# A nanobody against a DUF2384 domain-containing protein from Pseudomonadota

Target: MLKRAPRPTADRAKVLSQALSQVAGRLEIGPTEIGQIVGVSQPTASRLLHGSYNLKETGKEWELSTHLVRLYRSLFSLVGGDEALARGWLRSANDAFFGQRPIDVIKRIDGLLNVCDYLDTHRARV

Starting nanobody, with both chains numbered sequentially as shown: DVQLQASGGGSVQAGGSLRLSCVASQNISDFFFVGWYRQVPGSQRERVALILDNTIYYAGSVEGRFTISRDNAKNSIYLQMNNLKPEDSAVYYCRAKDLKDYWGQGTQVTVSS

Structures and binding outcomes alike are computed here from modelled interfaces; none is measured.

## 1. F32Y, D53T, D98P and L99F

What happens when four binder loop residues change together? In the starting design, our first baseline, the binder's Phe32 sits in CDR1 against the target's Leu75, Leu78, Trp89, Leu119 and His122. Asp53, in CDR2, hydrogen-bonds to the target's Trp89, Asn94 and Tyr118. In CDR3, Asp98 makes only marginal contact with the target, while Leu99 lies against its Arg123.

Result: the variant ranks far lower, and the baseline stands. The model settles on no trustworthy pose, so the new contacts can't be read. One plausible cause is the loss of Asp53's negative charge, since threonine is neutral and smaller, but four mutations share the blame.

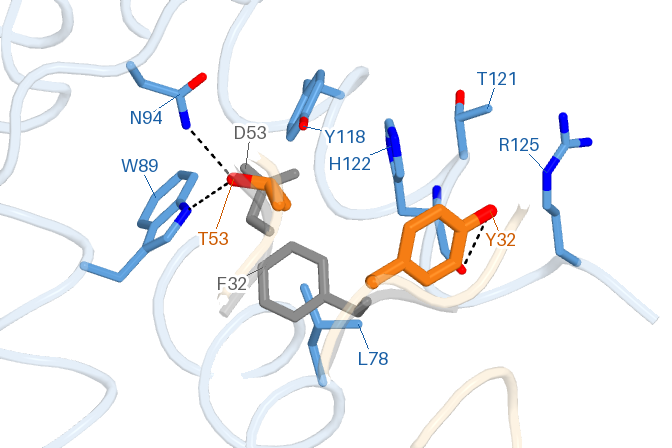
Close-up of F32Y and D53T, with the old side chains gray, the new ones orange and the target's residues, including Trp89, Asn94, Tyr118 and His122, blue. Here and below, any dashes link polar atoms that lie close in one sampled model; the discussion ignores those that don't recur across predictions.

## 2. L50V, L52F and D53N

Can CDR2 be retuned with close relatives of its own residues? The binder's Leu50 rests on the target's Leu85, and Leu52 touches both Leu85 and Trp89. Asp53 keeps its hydrogen bonds to the target's Trp89, Asn94 and Tyr118.

Result: predicted affinity falls sharply, and the starting design remains the baseline. Again no dependable pose emerges. Asparagine is close to aspartate in size but carries no charge, which may matter here; the two hydrophobic swaps could equally be at fault.

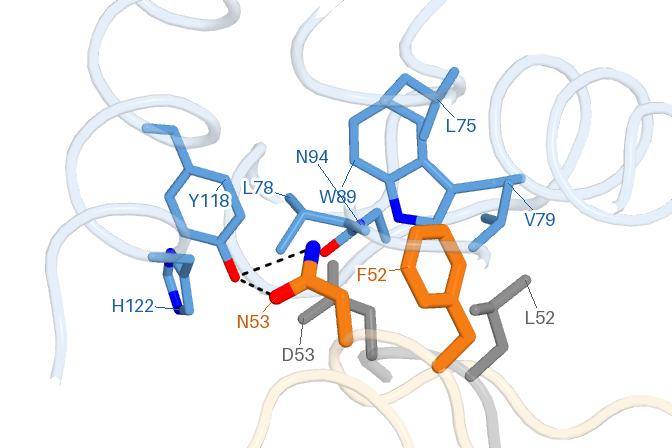
Close-up of L52F and D53N beside the target's Leu78, Trp89, Asn94 and Tyr118.

## 3. T55I, K97L, D98S and L99S

What if CDR3 trades its charges for a leucine and two serines, while CDR2 gains an isoleucine? In the baseline, the binder's Thr55 touches the target's Ser92. The side chain of Lys97 hydrogen-bonds to the backbone of the target's Ser77 and lies near Leu78 and Gly80. Asp98 has only marginal contact, and Leu99 rests on the target's Arg123.

Result: the variant ranks higher, and all four mutations are carried forward. Ile55 now reaches the target's Trp89 as well as Ser92, and Leu97 nestles against Leu78 and Val79. The side chains of Ser98 and Ser99 hydrogen-bond to the target's backbone at His122 and Arg125. The binder's Asp30 does lose its backbone hydrogen bond to Arg125. A likely reason for the gain is that leucine suits a nonpolar patch better than lysine does, though the step can't separate the four.

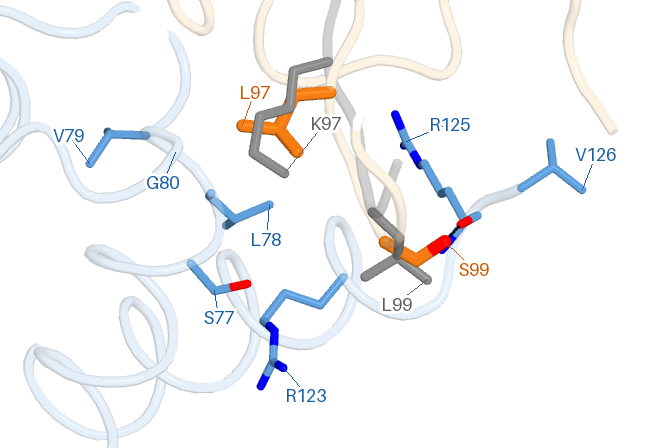
Close-up of K97L and L99S near the target's Leu78, Val79, Arg123 and Arg125.

## 4. Y57N and K100G

Do residues without steady target contact matter? In the new baseline, neither Tyr57, in the binder's CDR2, nor Lys100, in its CDR3, has a lasting contact with the target.

Result: the pair is expected to reduce affinity, so neither mutation is kept. Asn57 and Gly100 make no steady contact either. The differences appear elsewhere: the binder's Arg47 loses its salt bridge with the target's Asp82 and its contact with Leu85, and Leu97 leaves Leu78. The effect may therefore be indirect, but the contacts don't show how it arises.

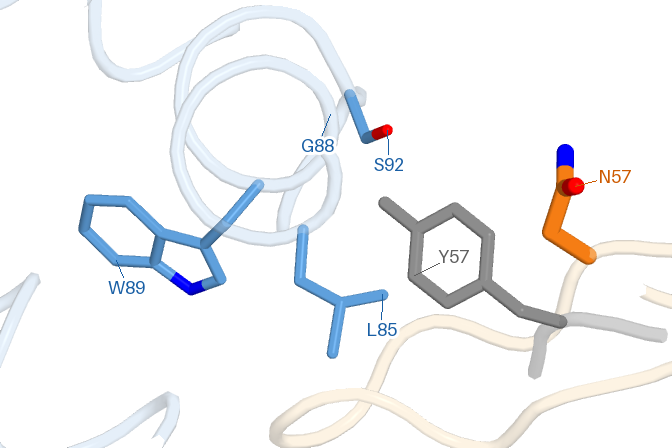
Close-up of Y57N, with the target's Leu85, Gly88, Trp89 and Ser92.

## 5. F32W, N54Y, R95Y and L97I

Would larger aromatic residues fill the interface better? The binder's Phe32 touches the target's Leu78, Trp89, Leu119 and His122 in this baseline. Asn54 hydrogen-bonds to the target's Asn94, Arg95 only grazes Gly80, and Leu97 rests on Leu78 and Val79.

Result: the variant ranks far below the baseline, which is unchanged. No reliable pose comes out of the modelling. Tryptophan may simply be too bulky for the space phenylalanine occupies, yet three other mutations accompany it.

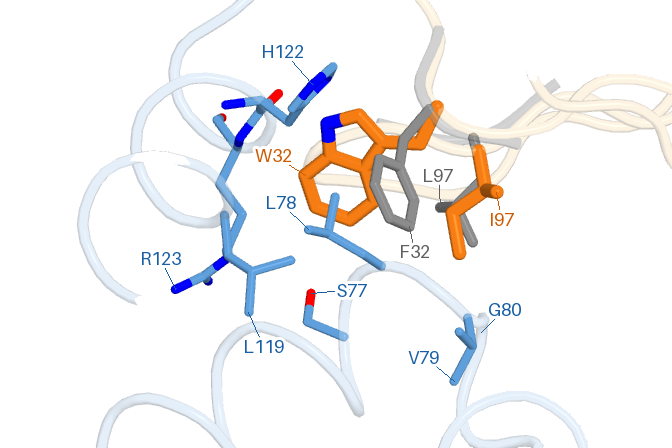
Close-up of F32W and L97I, with the variant laid onto the earlier design's pose, near the target's Leu78, Val79, Leu119 and His122.

## 6. D30N, F33L and Y57N

How does the baseline respond when CDR1 loses a charge and an aromatic ring, and Y57N returns in this new company? The binder's Asp30 lies against the target's Val126, and Phe33 against Val79 and Leu85. Tyr57 still lacks steady target contact.

Result: predicted affinity rises, and all three mutations join the baseline. Asn30 makes a backbone hydrogen bond to the target's Arg125 and rests against it. Leu33 keeps Val79 only, Asn57 grazes Leu85, and the unchanged Phe32 gains Leu75. The binder's Arg47 loses its salt bridge with Asp82, so that bond alone doesn't decide the ranking. The renewed contact with Arg125 may help, but no single mutation can claim the gain.

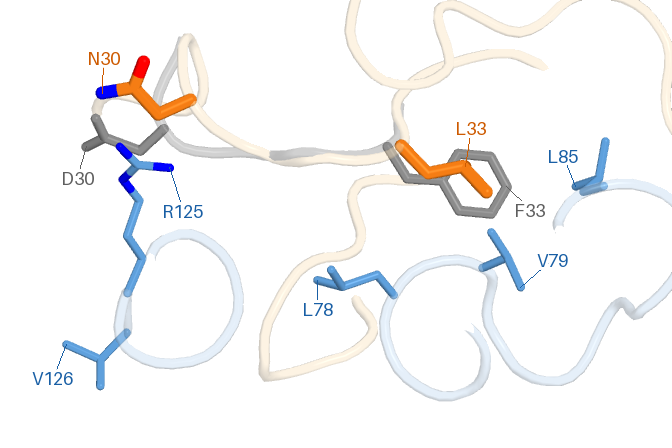
Close-up of D30N and F33L, with the target's Val79, Leu85, Arg125 and Val126.

## 7. N57I and K100G

What does a nonpolar side chain do at position 57, now with K100G alongside? The binder's Asn57 just grazes the target's Leu85, and Lys100 has no steady contact with the target.

Result: this pair ranks higher than the baseline, and both mutations are carried forward. Ile57 still makes only slight contact with Leu85, and Gly100 makes none that lasts. Elsewhere, the binder's Arg47 regains its salt bridge with the target's Asp82 and Ser99 rests on Arg123, while Leu33 gives up Val79. Nonpolar isoleucine may sit more comfortably near a leucine than asparagine does, but the direct contacts hardly change.

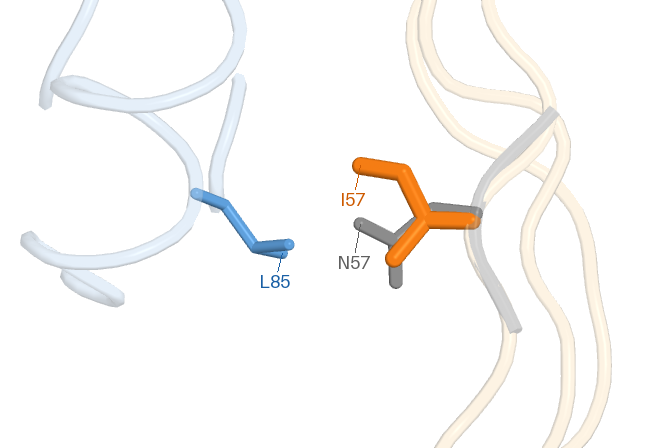
Close-up of N57I beside the target's Leu85.

## 8. N30D, L33F, I55R and S99L

Can three starting residues come back, with an arginine added at position 55? The binder's Asn30 now grazes the target's His122, and Leu33 makes slight contact with Leu78 and Leu85. Ile55 rests on the target's Ser92, and Ser99 on its Arg123.

Result: predicted affinity drops by a wide margin, leaving the baseline as it was. The pose is too uncertain to interpret. Asp30, Phe33 and Leu99 all belong to the starting design, so none is unworkable in every setting. Greasy leucine may now be a poorer neighbor than serine for charged Arg123, though this step doesn't isolate it.

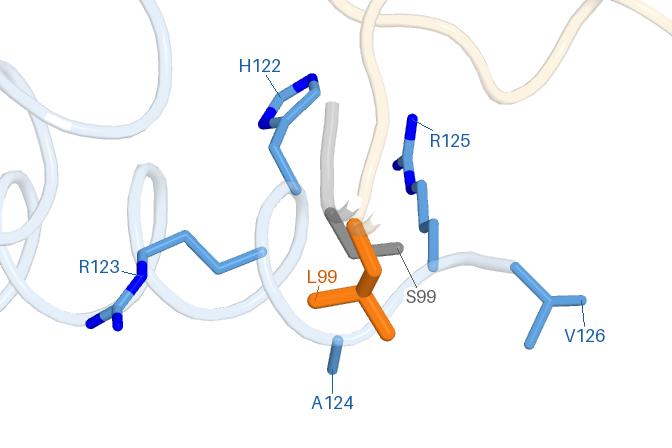
Close-up of S99L, with the variant laid onto the earlier design's pose, near the target's His122, Arg123 and Arg125.

## 9. F31L, F32Y and R95H

Does the CDR1 aromatic tolerate a hydroxyl group? The binder's Phe32 lies against the target's Leu75, Leu78, Trp89, Leu119 and His122. Its neighbor Phe31 has no steady target contact, and Arg95 only skims Val79 and Gly80.

Result: the trio is expected to reduce affinity greatly, and the baseline holds. The modelling again yields no pose worth reading. Tyrosine brings a polar group into largely nonpolar surroundings, a plausible cost, although F31L and R95H may contribute.

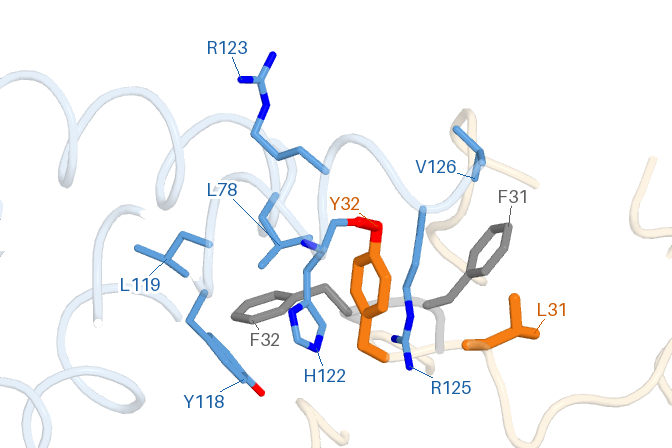
Close-up of F31L and F32Y, with the target's Leu78, Leu119, His122 and Arg125.

## 10. L33Y, L50M and D53E

If the charge at position 53 stays but its side chain grows, is that enough? The binder's Asp53 hydrogen-bonds to the target's Trp89, Asn94 and Tyr118. Leu50 rests on the target's Leu85, and Leu33 lightly touches Leu78 and Leu85.

Result: far lower in the ranking, so nothing is carried forward. No confident arrangement of the new side chains is available. Glutamate is longer than aspartate and may not fit the same site, but L33Y and L50M are confounded with it.

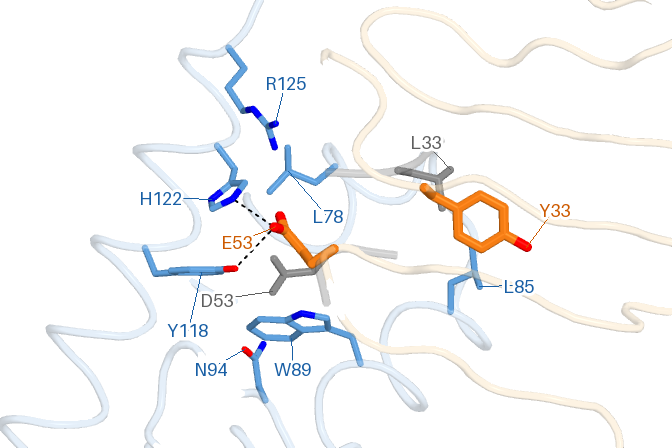
Close-up of L33Y and D53E near the target's Leu85, Trp89, Asn94 and Tyr118.

## 11. I55T and S98D

What if position 55 returns to threonine while position 98 regains its aspartate? The binder's Ile55 rests on the target's Ser92, and the side chain of Ser98 hydrogen-bonds to the backbone of His122.

Result: the variant ranks level with the baseline, which is retained. Thr55 only brushes the target's Ser92 and Ala93. Asp98 hydrogen-bonds to His122, lies against it and forms a salt bridge with Arg125. This new pairing of opposite charges may offset the weaker contact at position 55.

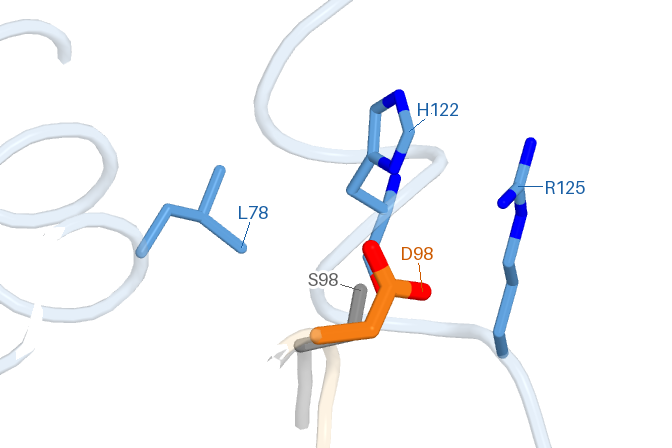
Close-up of S98D, with the target's Leu78, His122 and Arg125.

## 12. F32E, D53N and L97M

Could a negative charge replace the aromatic ring in CDR1? The binder's Phe32 keeps its contacts with the target's Leu75, Leu78, Trp89, Leu119 and His122. Asp53 holds its hydrogen bonds to Trp89, Asn94 and Tyr118, and Leu97 rests on Leu78 and Val79.

Result: predicted affinity falls heavily, and the baseline doesn't move. There is no trustworthy pose to examine. Charged glutamate is a poor match for the mostly nonpolar residues around Phe32, a likely contributor alongside the other two changes.

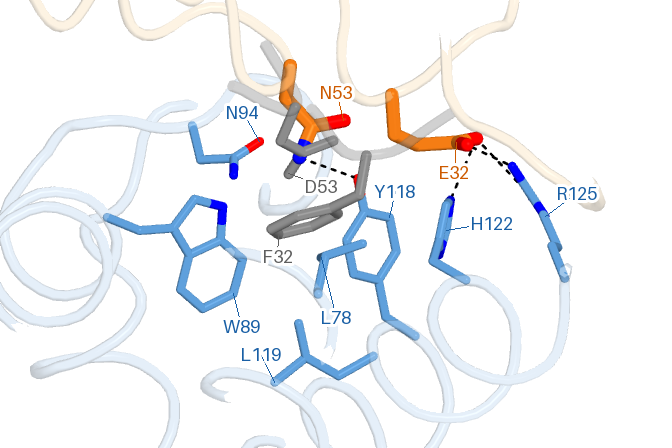
Close-up of F32E and D53N, with the target's Leu78, Trp89, Asn94 and Leu119.

## 13. L33V, L52N, D53S and S98P

What remains of the interface when two CDR2 anchors become small or polar? The binder's Leu52 touches the target's Leu85 and Trp89, and Asp53 hydrogen-bonds to Trp89, Asn94 and Tyr118. Leu33 makes slight contact with Leu78 and Leu85, while the side chain of Ser98 hydrogen-bonds to the backbone of His122.

Result: the variant ranks far lower, and its mutations are dropped. This time the contacts can be read. Ser53 has no steady target contact, Asn52 merely grazes Trp89, and Pro98 rests on Leu78. Val33 does gain Val79 and firmer contact with Leu85, and the binder's Asn54 gains a hydrogen bond to Trp89. These gains probably don't make up for the lost Asp53 bonds, though the four mutations remain entangled.

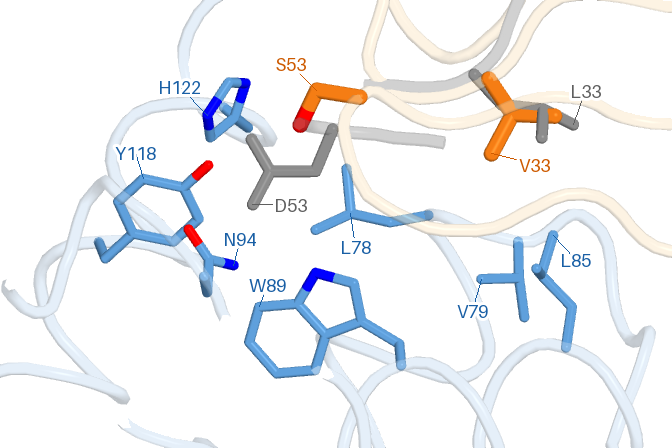
Close-up of L33V and D53S, with the target's Val79, Leu85, Trp89 and Tyr118.

## 14. F32Y, I57Y and S99L

Does F32Y fare differently with new partners? The binder's Phe32 still touches the target's Leu75, Leu78, Trp89, Leu119 and His122. Ile57 grazes Leu85, and Ser99 rests on Arg123.

Result: a large fall in predicted affinity, with the baseline kept. No usable pose appears. The added polarity at position 32 is again a reasonable suspect, but I57Y and S99L can't be cleared.

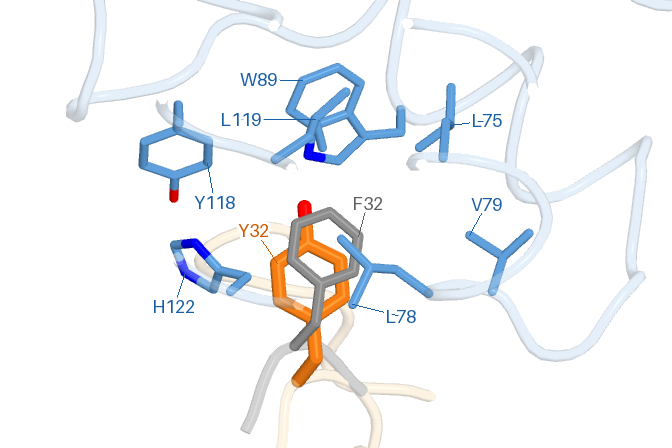
Close-up of F32Y near the target's Leu75, Leu78, Trp89 and Leu119.

## 15. L97F, S98D and S99L

How much bulk can CDR3 carry? The binder's Leu97 rests on the target's Leu78 and Val79. The side chain of Ser98 hydrogen-bonds to the backbone of His122, and Ser99 lies against Arg123.

Result: this trio ranks far below the baseline, which stays in place. Phe97 contacts the target's Leu78 and Gly80 but not Val79, while Leu99 shifts to Val126. Asp98 only skims Val126, without the His122 and Arg125 contacts it makes in step 11. Since S98D holds level there, the larger side chains at 97 and 99 may be what disturbs the loop.

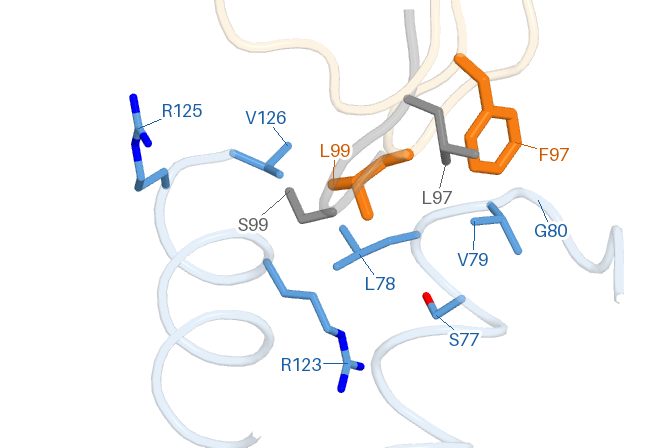
Close-up of L97F and S99L, with the target's Leu78, Val79, Arg123 and Val126.

## 16. L50Y, L52W, L97W and S98M

Do big side chains serve the hydrophobic positions better than leucine? The binder's Leu50 rests on the target's Leu85, Leu52 on Leu85 and Trp89, and Leu97 on Leu78 and Val79. The side chain of Ser98 hydrogen-bonds to the backbone of His122.

Result: the set is expected to reduce affinity strongly, and none of it is kept. The model offers no dependable pose. Three aromatic rings in place of leucines probably demand more room than the interface has, but their separate effects are unknown.

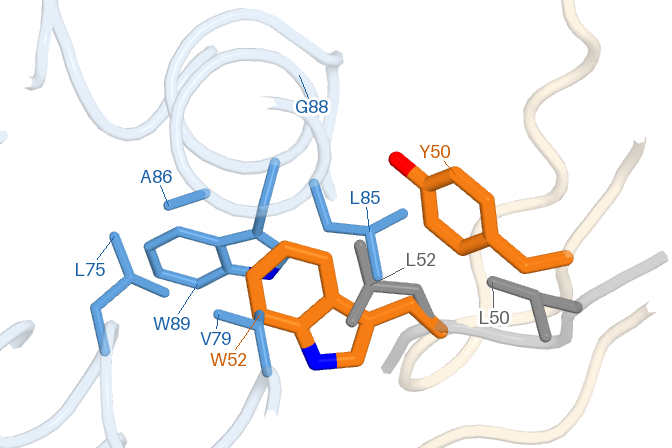
Close-up of L50Y and L52W, with the target's Leu75, Leu85 and Trp89.

## 17. N30Q, F32R, N54S and S98A

Might a positive charge work where the CDR1 aromatic sits? The binder's Phe32 has its familiar contacts with the target's Leu75, Leu78, Trp89, Leu119 and His122. Asn30 grazes His122, Asn54 hydrogen-bonds to Asn94, and the side chain of Ser98 bonds to the backbone of His122.

Result: predicted affinity is far lower, and the baseline survives intact. Once more, the pose can't be trusted. Arginine's charge is ill suited to a mainly nonpolar setting, and alanine can't supply the side-chain hydrogen bond of Ser98; either may contribute.

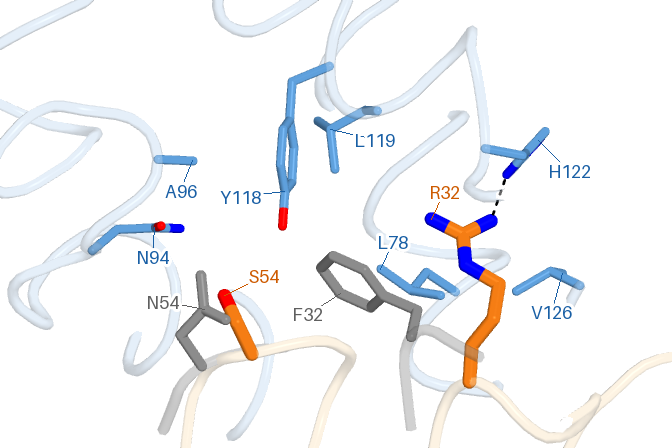
Close-up of F32R and N54S, with the target's Leu78, Asn94, Leu119 and His122.

## 18. L52M, N54T and I55R

Is the rim of CDR2 more flexible in its chemistry? The binder's Leu52 touches the target's Leu85 and Trp89, Asn54 hydrogen-bonds to Asn94, and Ile55 rests on Ser92.

Result: no real change in rank, so the baseline is retained. Met52 keeps both of its predecessor's contacts. Thr54 only skims the target's Asn94, Asp95 and Tyr118, while Arg55 both touches Ser92 and hydrogen-bonds to it. Methionine is nonpolar like leucine, which may be why this swap is tolerated.

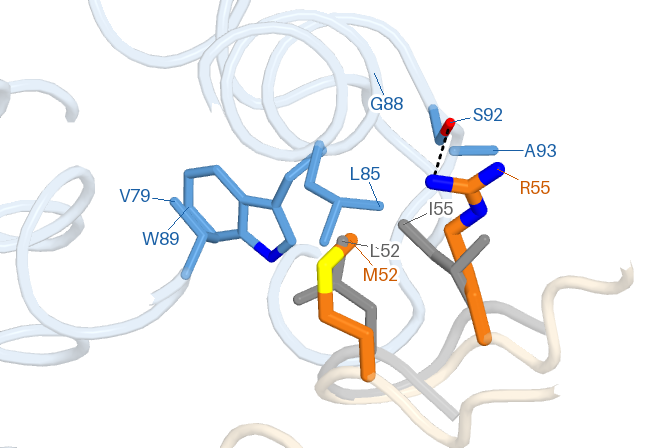
Close-up of L52M and I55R, with the target's Leu85, Trp89 and Ser92.

The best design overall is the baseline set in step 7. It carries D30N, F33L, T55I, Y57I, K97L, D98S, L99S and K100G, and it ranks far higher than the starting design.

Final design: DVQLQASGGGSVQAGGSLRLSCVASQNISNFFLVGWYRQVPGSQRERVALILDNIIIYAGSVEGRFTISRDNAKNSIYLQMNNLKPEDSAVYYCRALSSGDYWGQGTQVTVSS

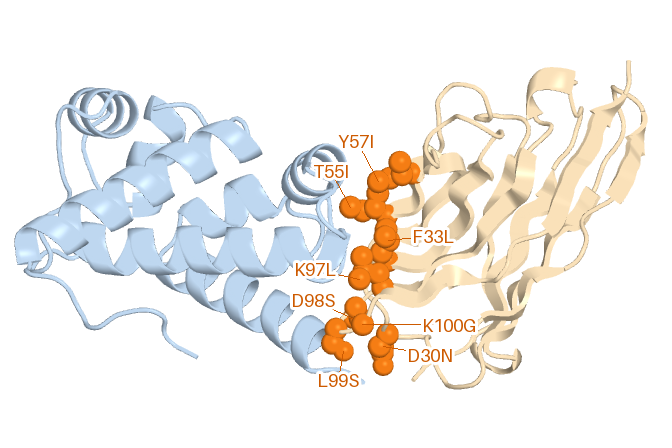
The whole final complex, with the target pale blue, the binder pale orange and the side chains that differ from the start shown as orange spheres.

## What this target wants from a binder

The predictions favor a phenylalanine at binder position 32, set among the target's Leu75, Leu78, Trp89, Leu119 and His122. Tyrosine, tryptophan, glutamate and arginine all appear there only in variants that rank far lower, always with other mutations. Position 53 favors aspartate, which bonds to the target's Trp89, Asn94 and Tyr118; threonine, asparagine, glutamate and serine all sit in losing combinations.

Around the target's Leu78, Val79, Leu85 and Trp89, medium-sized nonpolar side chains look best. Leucine serves at binder positions 50, 52 and 97, and methionine is tolerated at 52. Large aromatics at these positions are best avoided, with the caution that none is tested alone.

Near the target's His122 and Arg123, small polar serines at 98 and 99 do well. Aspartate at 98 can also hold level, depending on its partners, whereas leucine at 99 recurs in variants that fall far behind the improved baseline. Position 55 is more forgiving: isoleucine, threonine and arginine all appear in designs of similar rank. Arg47 can pair with the target's Asp82, but that salt bridge comes and goes.

Finally, context counts. Y57N and K100G rank lower together, yet each later appears in a combination that ranks higher. What the predictions favor is keeping Phe32 and Asp53, matching leucines to the nonpolar patch, and judging the quieter positions by the company they keep.